Student: The target is GbsR, a MarR family DNA-binding transcriptional regulator from Actinomycetota.

Target sequence: MTDDAAAAASAPSASAEASLDQRDLMPTELDEATRAFIEDFAYAWGTAGNPRMDGRVLGLLLVVDAPYLSSARIADLLRASAGAVSMSTRSLMNVGFLKPVSLPGDRNHYFRAEDDVWGGFLAGEREYLRRIESTIAYGLDVVPEGATGPRTRLENAQRYMSWLAGYHAKMLADWQRFRDEVDAEASQEEQR

Starting minibinder sequence: MREAFERMLQLLRRFADENNDPEARAGADFFEEQLRETNGDDPLISFLLKYLMFFFIYVASRR

Backbone model:
């Protein structure tokens, strides 16, 4: 009596052609179009005053067809050092662009792009503007009443920061209106 | 800083066209209008660039 389990184990299997491991979904190398996108994104990110490597890491995670990548995999795909990737992932997590992914029984560090960056950005930017306003207010407490030059400069800064906080609120309201208009148009087109 | 804004805006438009994404296209129109209303070295451009970057990440990451 032949063992069908042994014969099935020895056959070329469809499972060898289909990867079921999430860590293995990404090809070993990036194609040229994907590399070009990553470098274009990183360039714009860098000229905006951010570290270029942060832009390469984030750009990669935005474009890959994988649910997450390990730090080692990120370093390999970008041809970057482990130290550079570690600095970038830490920085990007701190500002809310990446989140860590933990796998049971795996001690590797995995990351994915944060899919709701608006919430994180809005909270962080609001707190940042509040902190700057508080610092200016403290400066006005410290500067003597008769020091007209320093007081004028701090009062001008306070006016600018107050206006900027109002602009932040206006930007959000205008964006919500844009989103509502786009959603309404998409719904009408679908029902046509 | 204006150059960085313009480059990121070009990326957003390319993304919108390649994916037929009307929200991304509307965002590109919105940010282009904001840029048009500012002076070249206005500090507001740096502030707006943050919003443009976060908006781009938002539309790209939800796909």

Tutor: Every structure and change in binding we discuss is predicted, not measured.

Student: With the binder's Met53 changed to Leu, does the mutant still hold onto the target as well as before?

Tutor: Yes, it is predicted to hold even better, and it becomes the incumbent, the design that further mutations build on. In the binder's third helix, Met53 rests against target Trp45 and Ala48. Leucine keeps Trp45 and trades Ala48 for Ala44, while binder Leu11 and Phe56 gain contact with target Phe41 and Leu62, respectively. A shorter, branched side chain may fit this nonpolar patch more snugly.

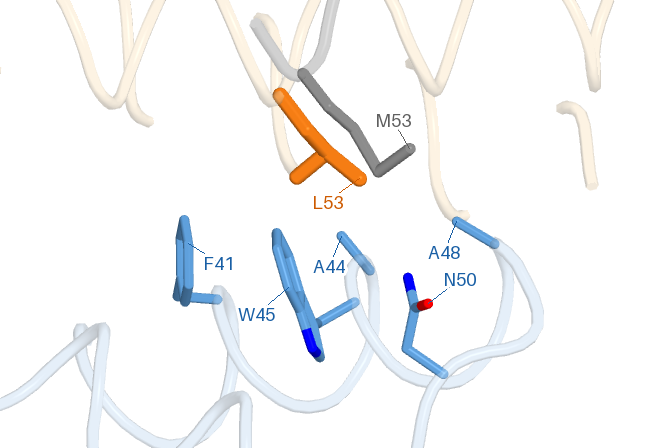
Met53 to Leu, with the old side chain gray, the new one orange, and target residues including Ala44, Trp45 and Ala48 blue. Only one of the repeated predictions is pictured each time, with dashes for its possible hydrogen bonds; only those that persist from model to model count as bonds in the text.

Student: How would you rate Phe47 to Tyr together with Arg63 to Phe?

Tutor: Most likely harmful to predicted binding, so the incumbent stays. Binder Phe47, in the third helix, lies against target Leu164 and Tyr167, while the terminal Arg63 only grazes target Leu62, Val63 and Val64. The mutant cannot be placed reliably on the target. Burying tyrosine's hydroxyl could be costly, but this pair cannot tell us which mutation matters.

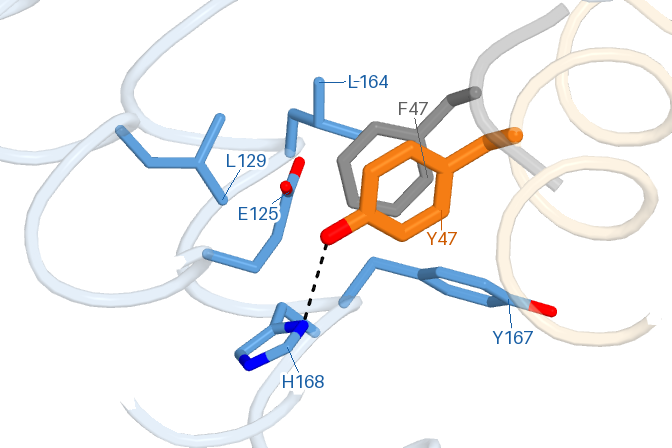
Phe47 to Tyr beside target Leu164, Tyr167 and His168.

Student: Is binding preserved with Leu44 to Lys?

Tutor: Yes, essentially preserved in the prediction, and the incumbent is unchanged. Early in the binder's third helix, either side chain lies against target Trp163 and Tyr167, although binder Leu11 loses target Phe41. Lysine's long hydrocarbon stem can probably stand in for leucine against those rings.

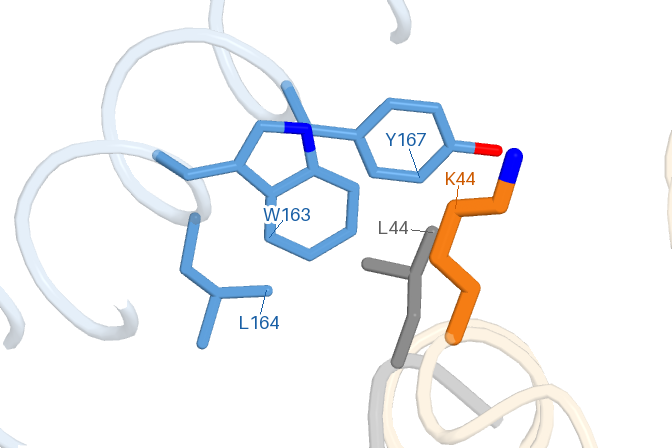
Leu44 to Lys with target Trp163, Leu164 and Tyr167.

Student: Does the Tyr58 to Lys mutant hold on as well as the incumbent?

Tutor: Yes, about as well by prediction, so it is not adopted. Both side chains at this third-helix position contact target Trp118, suggesting that a ring is dispensable. Elsewhere, binder Ala26 gains target Phe178 and binder Arg63 hydrogen-bonds to the backbone of target Leu62, while binder Glu23 loses target Trp175.

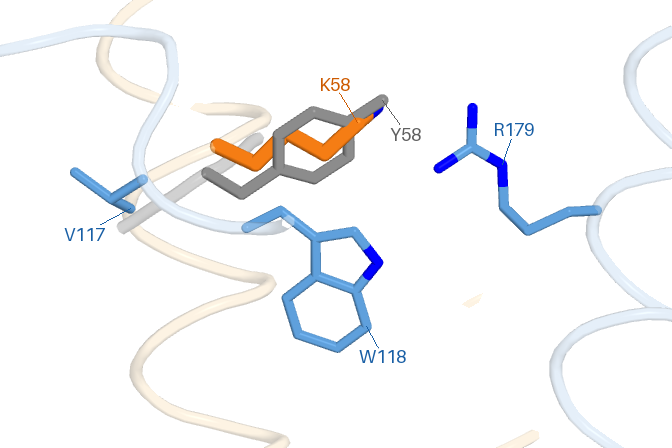
Tyr58 to Lys near target Val117, Trp118 and Arg179.

Student: How does Ile57 to Leu rate?

Tutor: Probably harmful, according to the prediction, so isoleucine stays. From the binder's third helix, Ile57 reaches into a hydrophobic pocket of target Phe41, Trp45, Leu58, Leu62, Phe97 and Val117. With leucine, no dependable bound arrangement emerges. The two are the same size but branch at different carbons, so the pocket seems sensitive to shape.

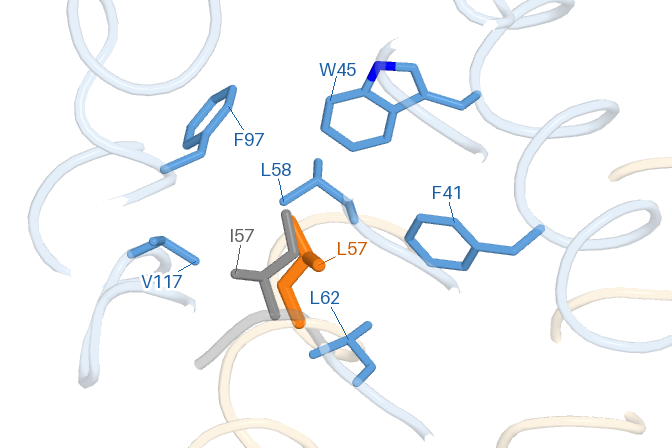
Ile57 to Leu among target Phe41, Trp45, Leu58, Leu62, Phe97 and Val117.

Student: Does binding survive Phe47 to His, Tyr51 to His and Ser61 to Arg?

Tutor: It is predicted to weaken, and none is kept. All lie in the binder's third helix. Phe47 meets target Leu164 and Tyr167; Tyr51 nestles among target residues including Trp118, Phe121 and Met171 and hydrogen-bonds to His168; Ser61 hydrogen-bonds to the backbone of target Glu114. The mutant's placement is uncertain. Smaller, more polar histidines may cover these greasy surfaces poorly, though the arginine could also contribute.

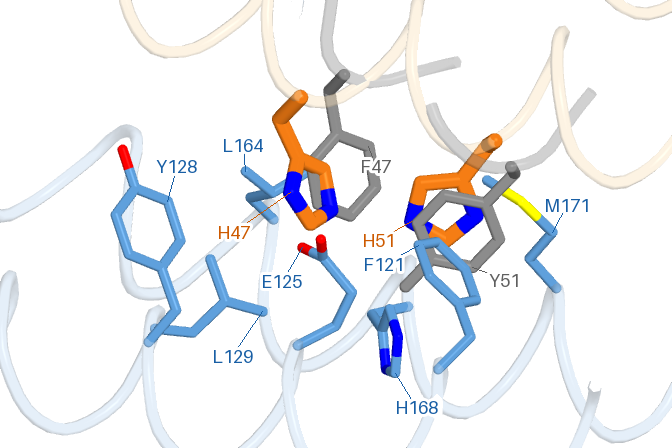
Tyr51 to His and Phe47 to His with target Phe121, Leu164, His168 and Met171.

Student: With Glu23 to Trp, Phe30 to Met and Ser61 to Ile, does the binder hold on as well?

Tutor: No, its predicted hold is weaker, and the incumbent stands. In the binder's second helix, Glu23 forms a salt bridge with target Arg179, and Phe30 covers target Met171, Asp174, Trp175 and Phe178. The mutations remove that charge, that ring and binder Ser61's hydroxyl. Any of these losses might matter, and there is no trustworthy mutant complex to distinguish them.

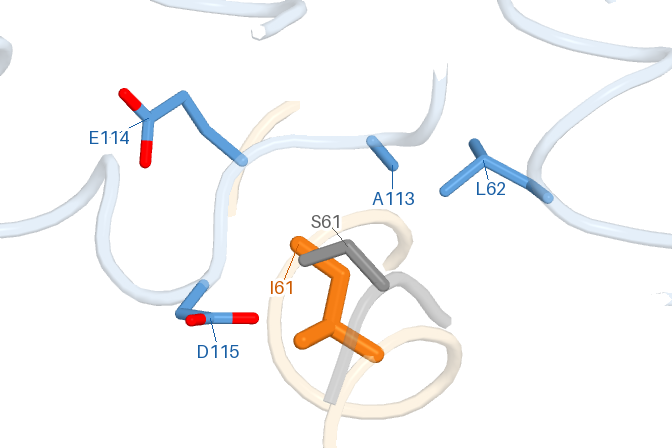
Ser61 to Ile beside target Leu62, Ala113, Glu114 and Asp115.

Student: What is your rating of Arg7 to Tyr?

Tutor: Most likely harmful to computed binding, so it is dropped. Arg7, in the binder's first helix, pairs with target Asp40 and leans on Tyr43. The mutant has no well-defined position on the target. Tyrosine lacks the positive charge, so losing the salt bridge is a plausible cause.

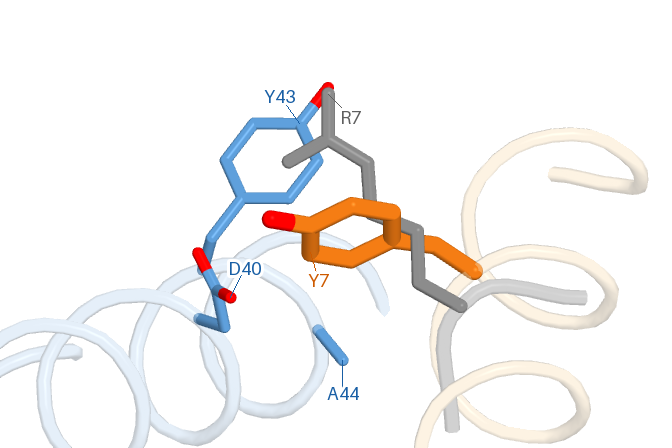
Arg7 to Tyr with target Asp40, Tyr43 and Ala44.

Student: Is binding preserved with Arg63 to Phe alone?

Tutor: No, predicted binding is reduced, and arginine stays. This binder residue only brushes target Leu62, Val63 and Val64, and the mutant cannot be placed reliably, so the contacts do not explain the result. Since this mutation hurts by itself, we cannot blame the earlier pair's decline on Phe47 to Tyr.

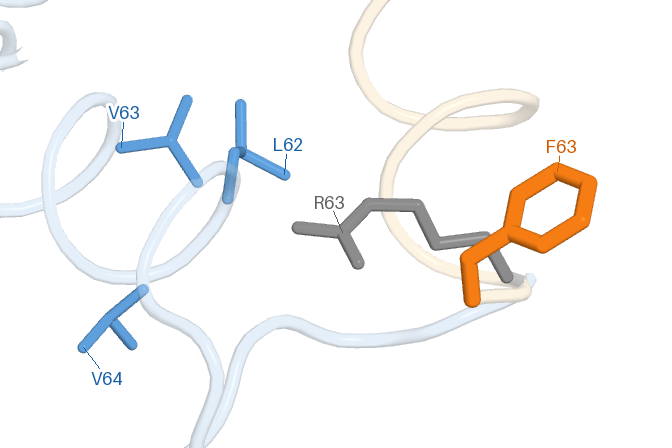
Arg63 to Phe near target Leu62, Val63 and Val64.

Student: Does a mutant with Gln34 to Lys and Tyr58 to Glu keep its grip?

Tutor: Yes, and the predicted grip improves, so both enter the incumbent. In the binder's second helix, Gln34 hydrogen-bonds to target Tyr167. Lysine instead touches target Met171 and forms a salt bridge with Asp174, despite the like charge of target Lys170 nearby. Where binder Tyr58 rests on target Trp118, glutamate hydrogen-bonds to it and pairs with target Arg179. Complementary charges may explain the gain, but surrounding contacts shift too, and neither mutation earns the credit alone.

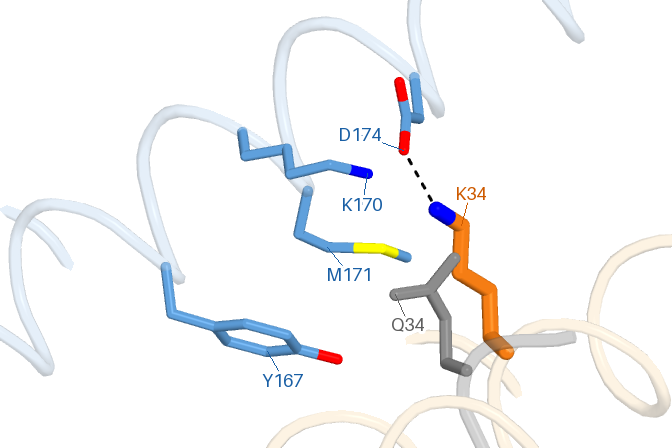
Gln34 to Lys with target Tyr167, Lys170, Met171 and Asp174.

Student: How would you judge Ile57 to Val?

Tutor: Likely harmful in the prediction, so the incumbent keeps isoleucine. Valine retains target Leu62 and Val117 but no longer reaches Trp45, Leu58 or Phe97. It branches like isoleucine but is a carbon smaller. Taken with the leucine result, this suggests the pocket needs both reach and shape.

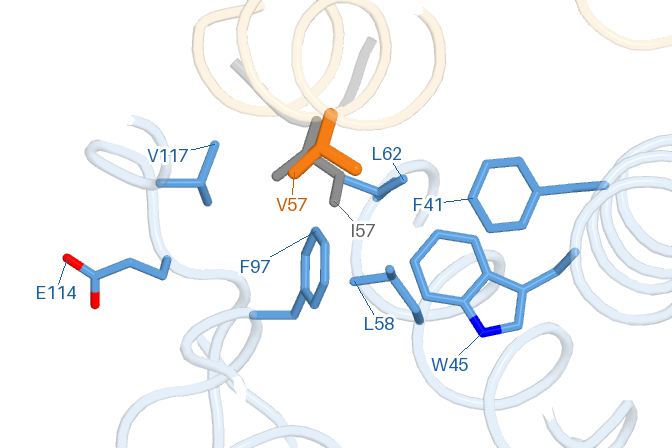
Ile57 to Val among target Trp45, Leu58, Leu62, Phe97 and Val117.

Student: Is binding maintained with Met8 to Tyr, Tyr51 to Val and Ile57 to Phe?

Tutor: No, it is predicted to fall sharply, and all are discarded. Binder Met8, in the first helix, contacts target Phe41 and Ala44; binder Tyr51 now meets target Trp118, Phe121, Met171 and Trp175; and Ile57 fills its pocket. No credible complex emerges for the mutant. The new rings may crowd their sites while valine leaves a gap, but these effects are not separated.

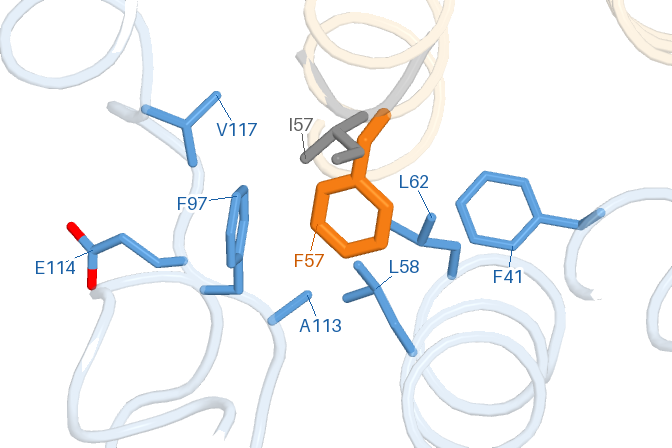
Ile57 to Phe, laid onto the earlier design's pose, with target Phe41, Leu58, Leu62, Phe97 and Val117.

Student: Does the binder hold as well with Ala26 to Gly, Leu49 to Phe and Leu53 to Phe?

Tutor: No, it is expected to hold far less well, so the incumbent remains. Binder Ala26 touches target Phe178, binder Leu49 meets target Thr47 and Ala48, and binder Leu53 fits against target Phe41, Ala44 and Trp45. The mutant's contacts are too uncertain to read. Glycine might loosen the second helix, or the phenylalanines might be too bulky for the third helix to seat properly.

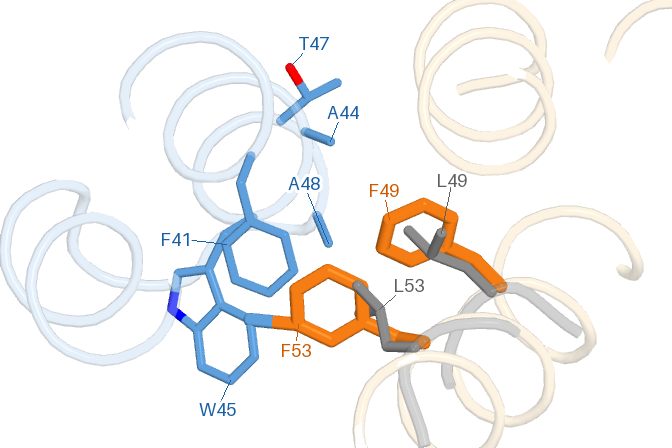
Leu53 to Phe and Leu49 to Phe beside target Phe41, Ala44, Trp45, Thr47 and Ala48.

Student: How do Arg14 to Met and Gly27 to Thr rate together?

Tutor: Most likely very harmful to predicted binding, and neither is kept. In the binder's first helix, neither Arg14 nor methionine makes a lasting target contact. In the second, Gly27 skims target Phe178, whereas threonine presses on Trp175. Among other shifts, binder Phe31 loses target Trp175 and binder Lys34 loses target Met171, though binder Tyr51 regains its hydrogen bond to target His168. Threonine may nudge the helix out of place, but its effect is not isolated.

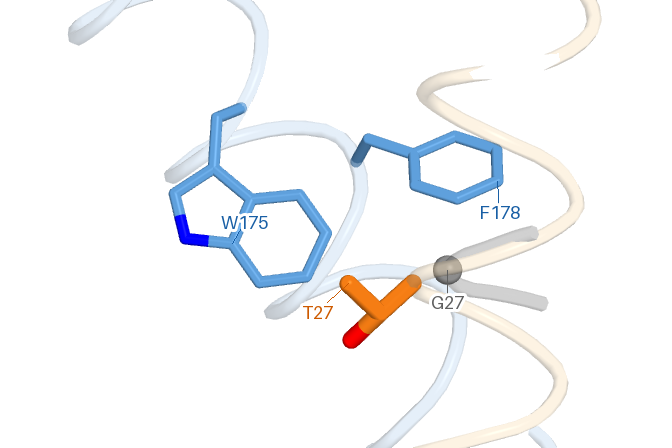
Gly27 to Thr with target Trp175 and Phe178.

Student: Is binding preserved with Tyr51 to Met?

Tutor: Preserved and improved, the prediction says, making this the incumbent. Like tyrosine, methionine contacts target Phe121, Met171 and Trp175, but it exchanges Trp118 for Leu172. Binder Phe47 also gains target Phe121 and Leu172, while binder Phe30 loses target Met171. A long, flexible, nonpolar chain may mold itself to this site, as the histidine and valine in earlier combinations perhaps cannot.

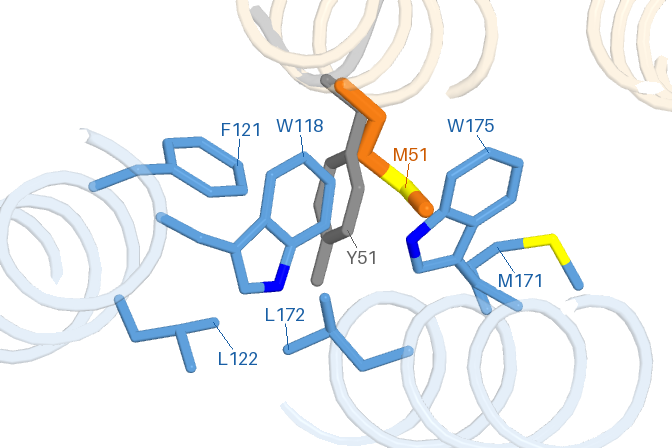
Tyr51 to Met among target Trp118, Phe121, Met171, Leu172 and Trp175.

Student: With Leu11 to Ile, Glu23 to Leu and Leu44 to Lys, does the mutant hold on as well?

Tutor: Yes, and even better by prediction, so all three join the incumbent. In the binder's first helix, Ile11 keeps target Phe37 and Asp40 but loses Phe41. Binder Leu23 gives up the salt bridge and only grazes target Arg179 and Val182. Binder Lys44, neutral alone in an earlier design, keeps target Trp163 and Tyr167. Binder Ala4 and Pro43 gain target Ala44 and Trp163, respectively, but the contacts do not clearly explain the improvement or single out a mutation.

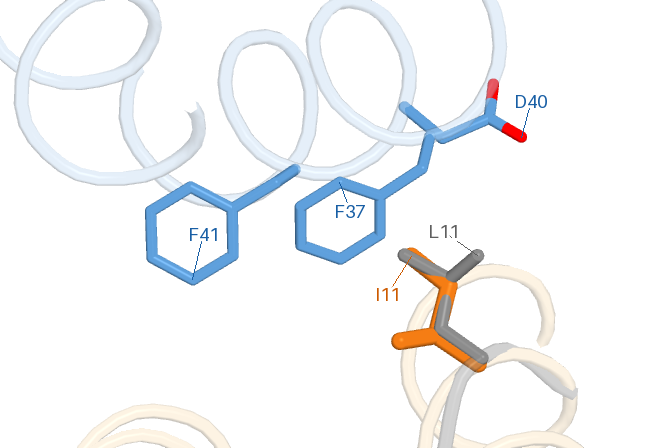
Leu11 to Ile beside target Phe37, Asp40 and Phe41.

Student: Which design comes out best overall?

Tutor: This incumbent, which is predicted to bind far better than the start and has a confidently modelled interface. It carries Leu11 to Ile, Glu23 to Leu, Gln34 to Lys, Leu44 to Lys, Tyr51 to Met, Met53 to Leu and Tyr58 to Glu.

Final sequence: MREAFERMLQILRRFADENNDPLARAGADFFEEKLRETNGDDPKISFLLKMLLFFFIEVASRR

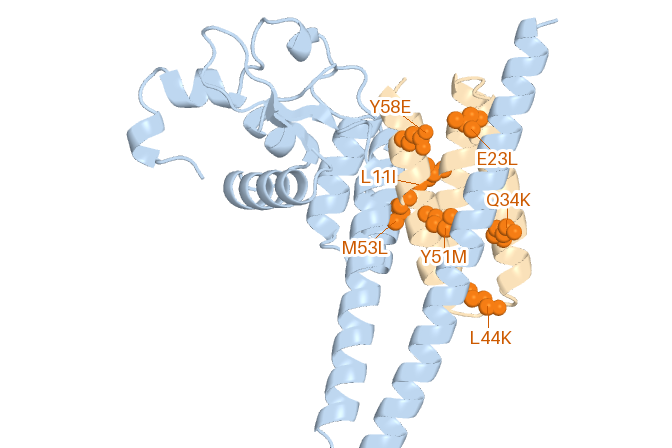
The whole final complex, with the target pale blue, the binder pale orange and side chains that differ from the start as orange spheres.

Student: What does this target want from a binder?

Tutor: The predictions favor a closely fitted hydrophobic face on the binder's third helix. Single mutations support isoleucine at 57 for the pocket around target Leu62 and Phe97, leucine at 53 against target Trp45, and flexible methionine at 51 between target Phe121 and Trp175. Binder Phe47, Phe54, Phe55 and Phe56 extend that face, with Met8 and Phe30 alongside, though none is tested alone.

Around this core, they favor complementary charges: binder Arg7 for target Asp40 and, as a pair, binder Lys34 and Glu58 for target Asp174 and Arg179. Binder position 44 accepts leucine or lysine, and the salt bridge from 23 appears dispensable.

They disfavor reshaping or shortening binder Ile57 and putting tyrosine at 7 or phenylalanine at 63. Less certainly, because the evidence comes from combined mutations, they discourage histidines at 47 and 51, valine at 51, large rings at 8, 49, 53 and 57, and changes to the small residues at 26 and 27.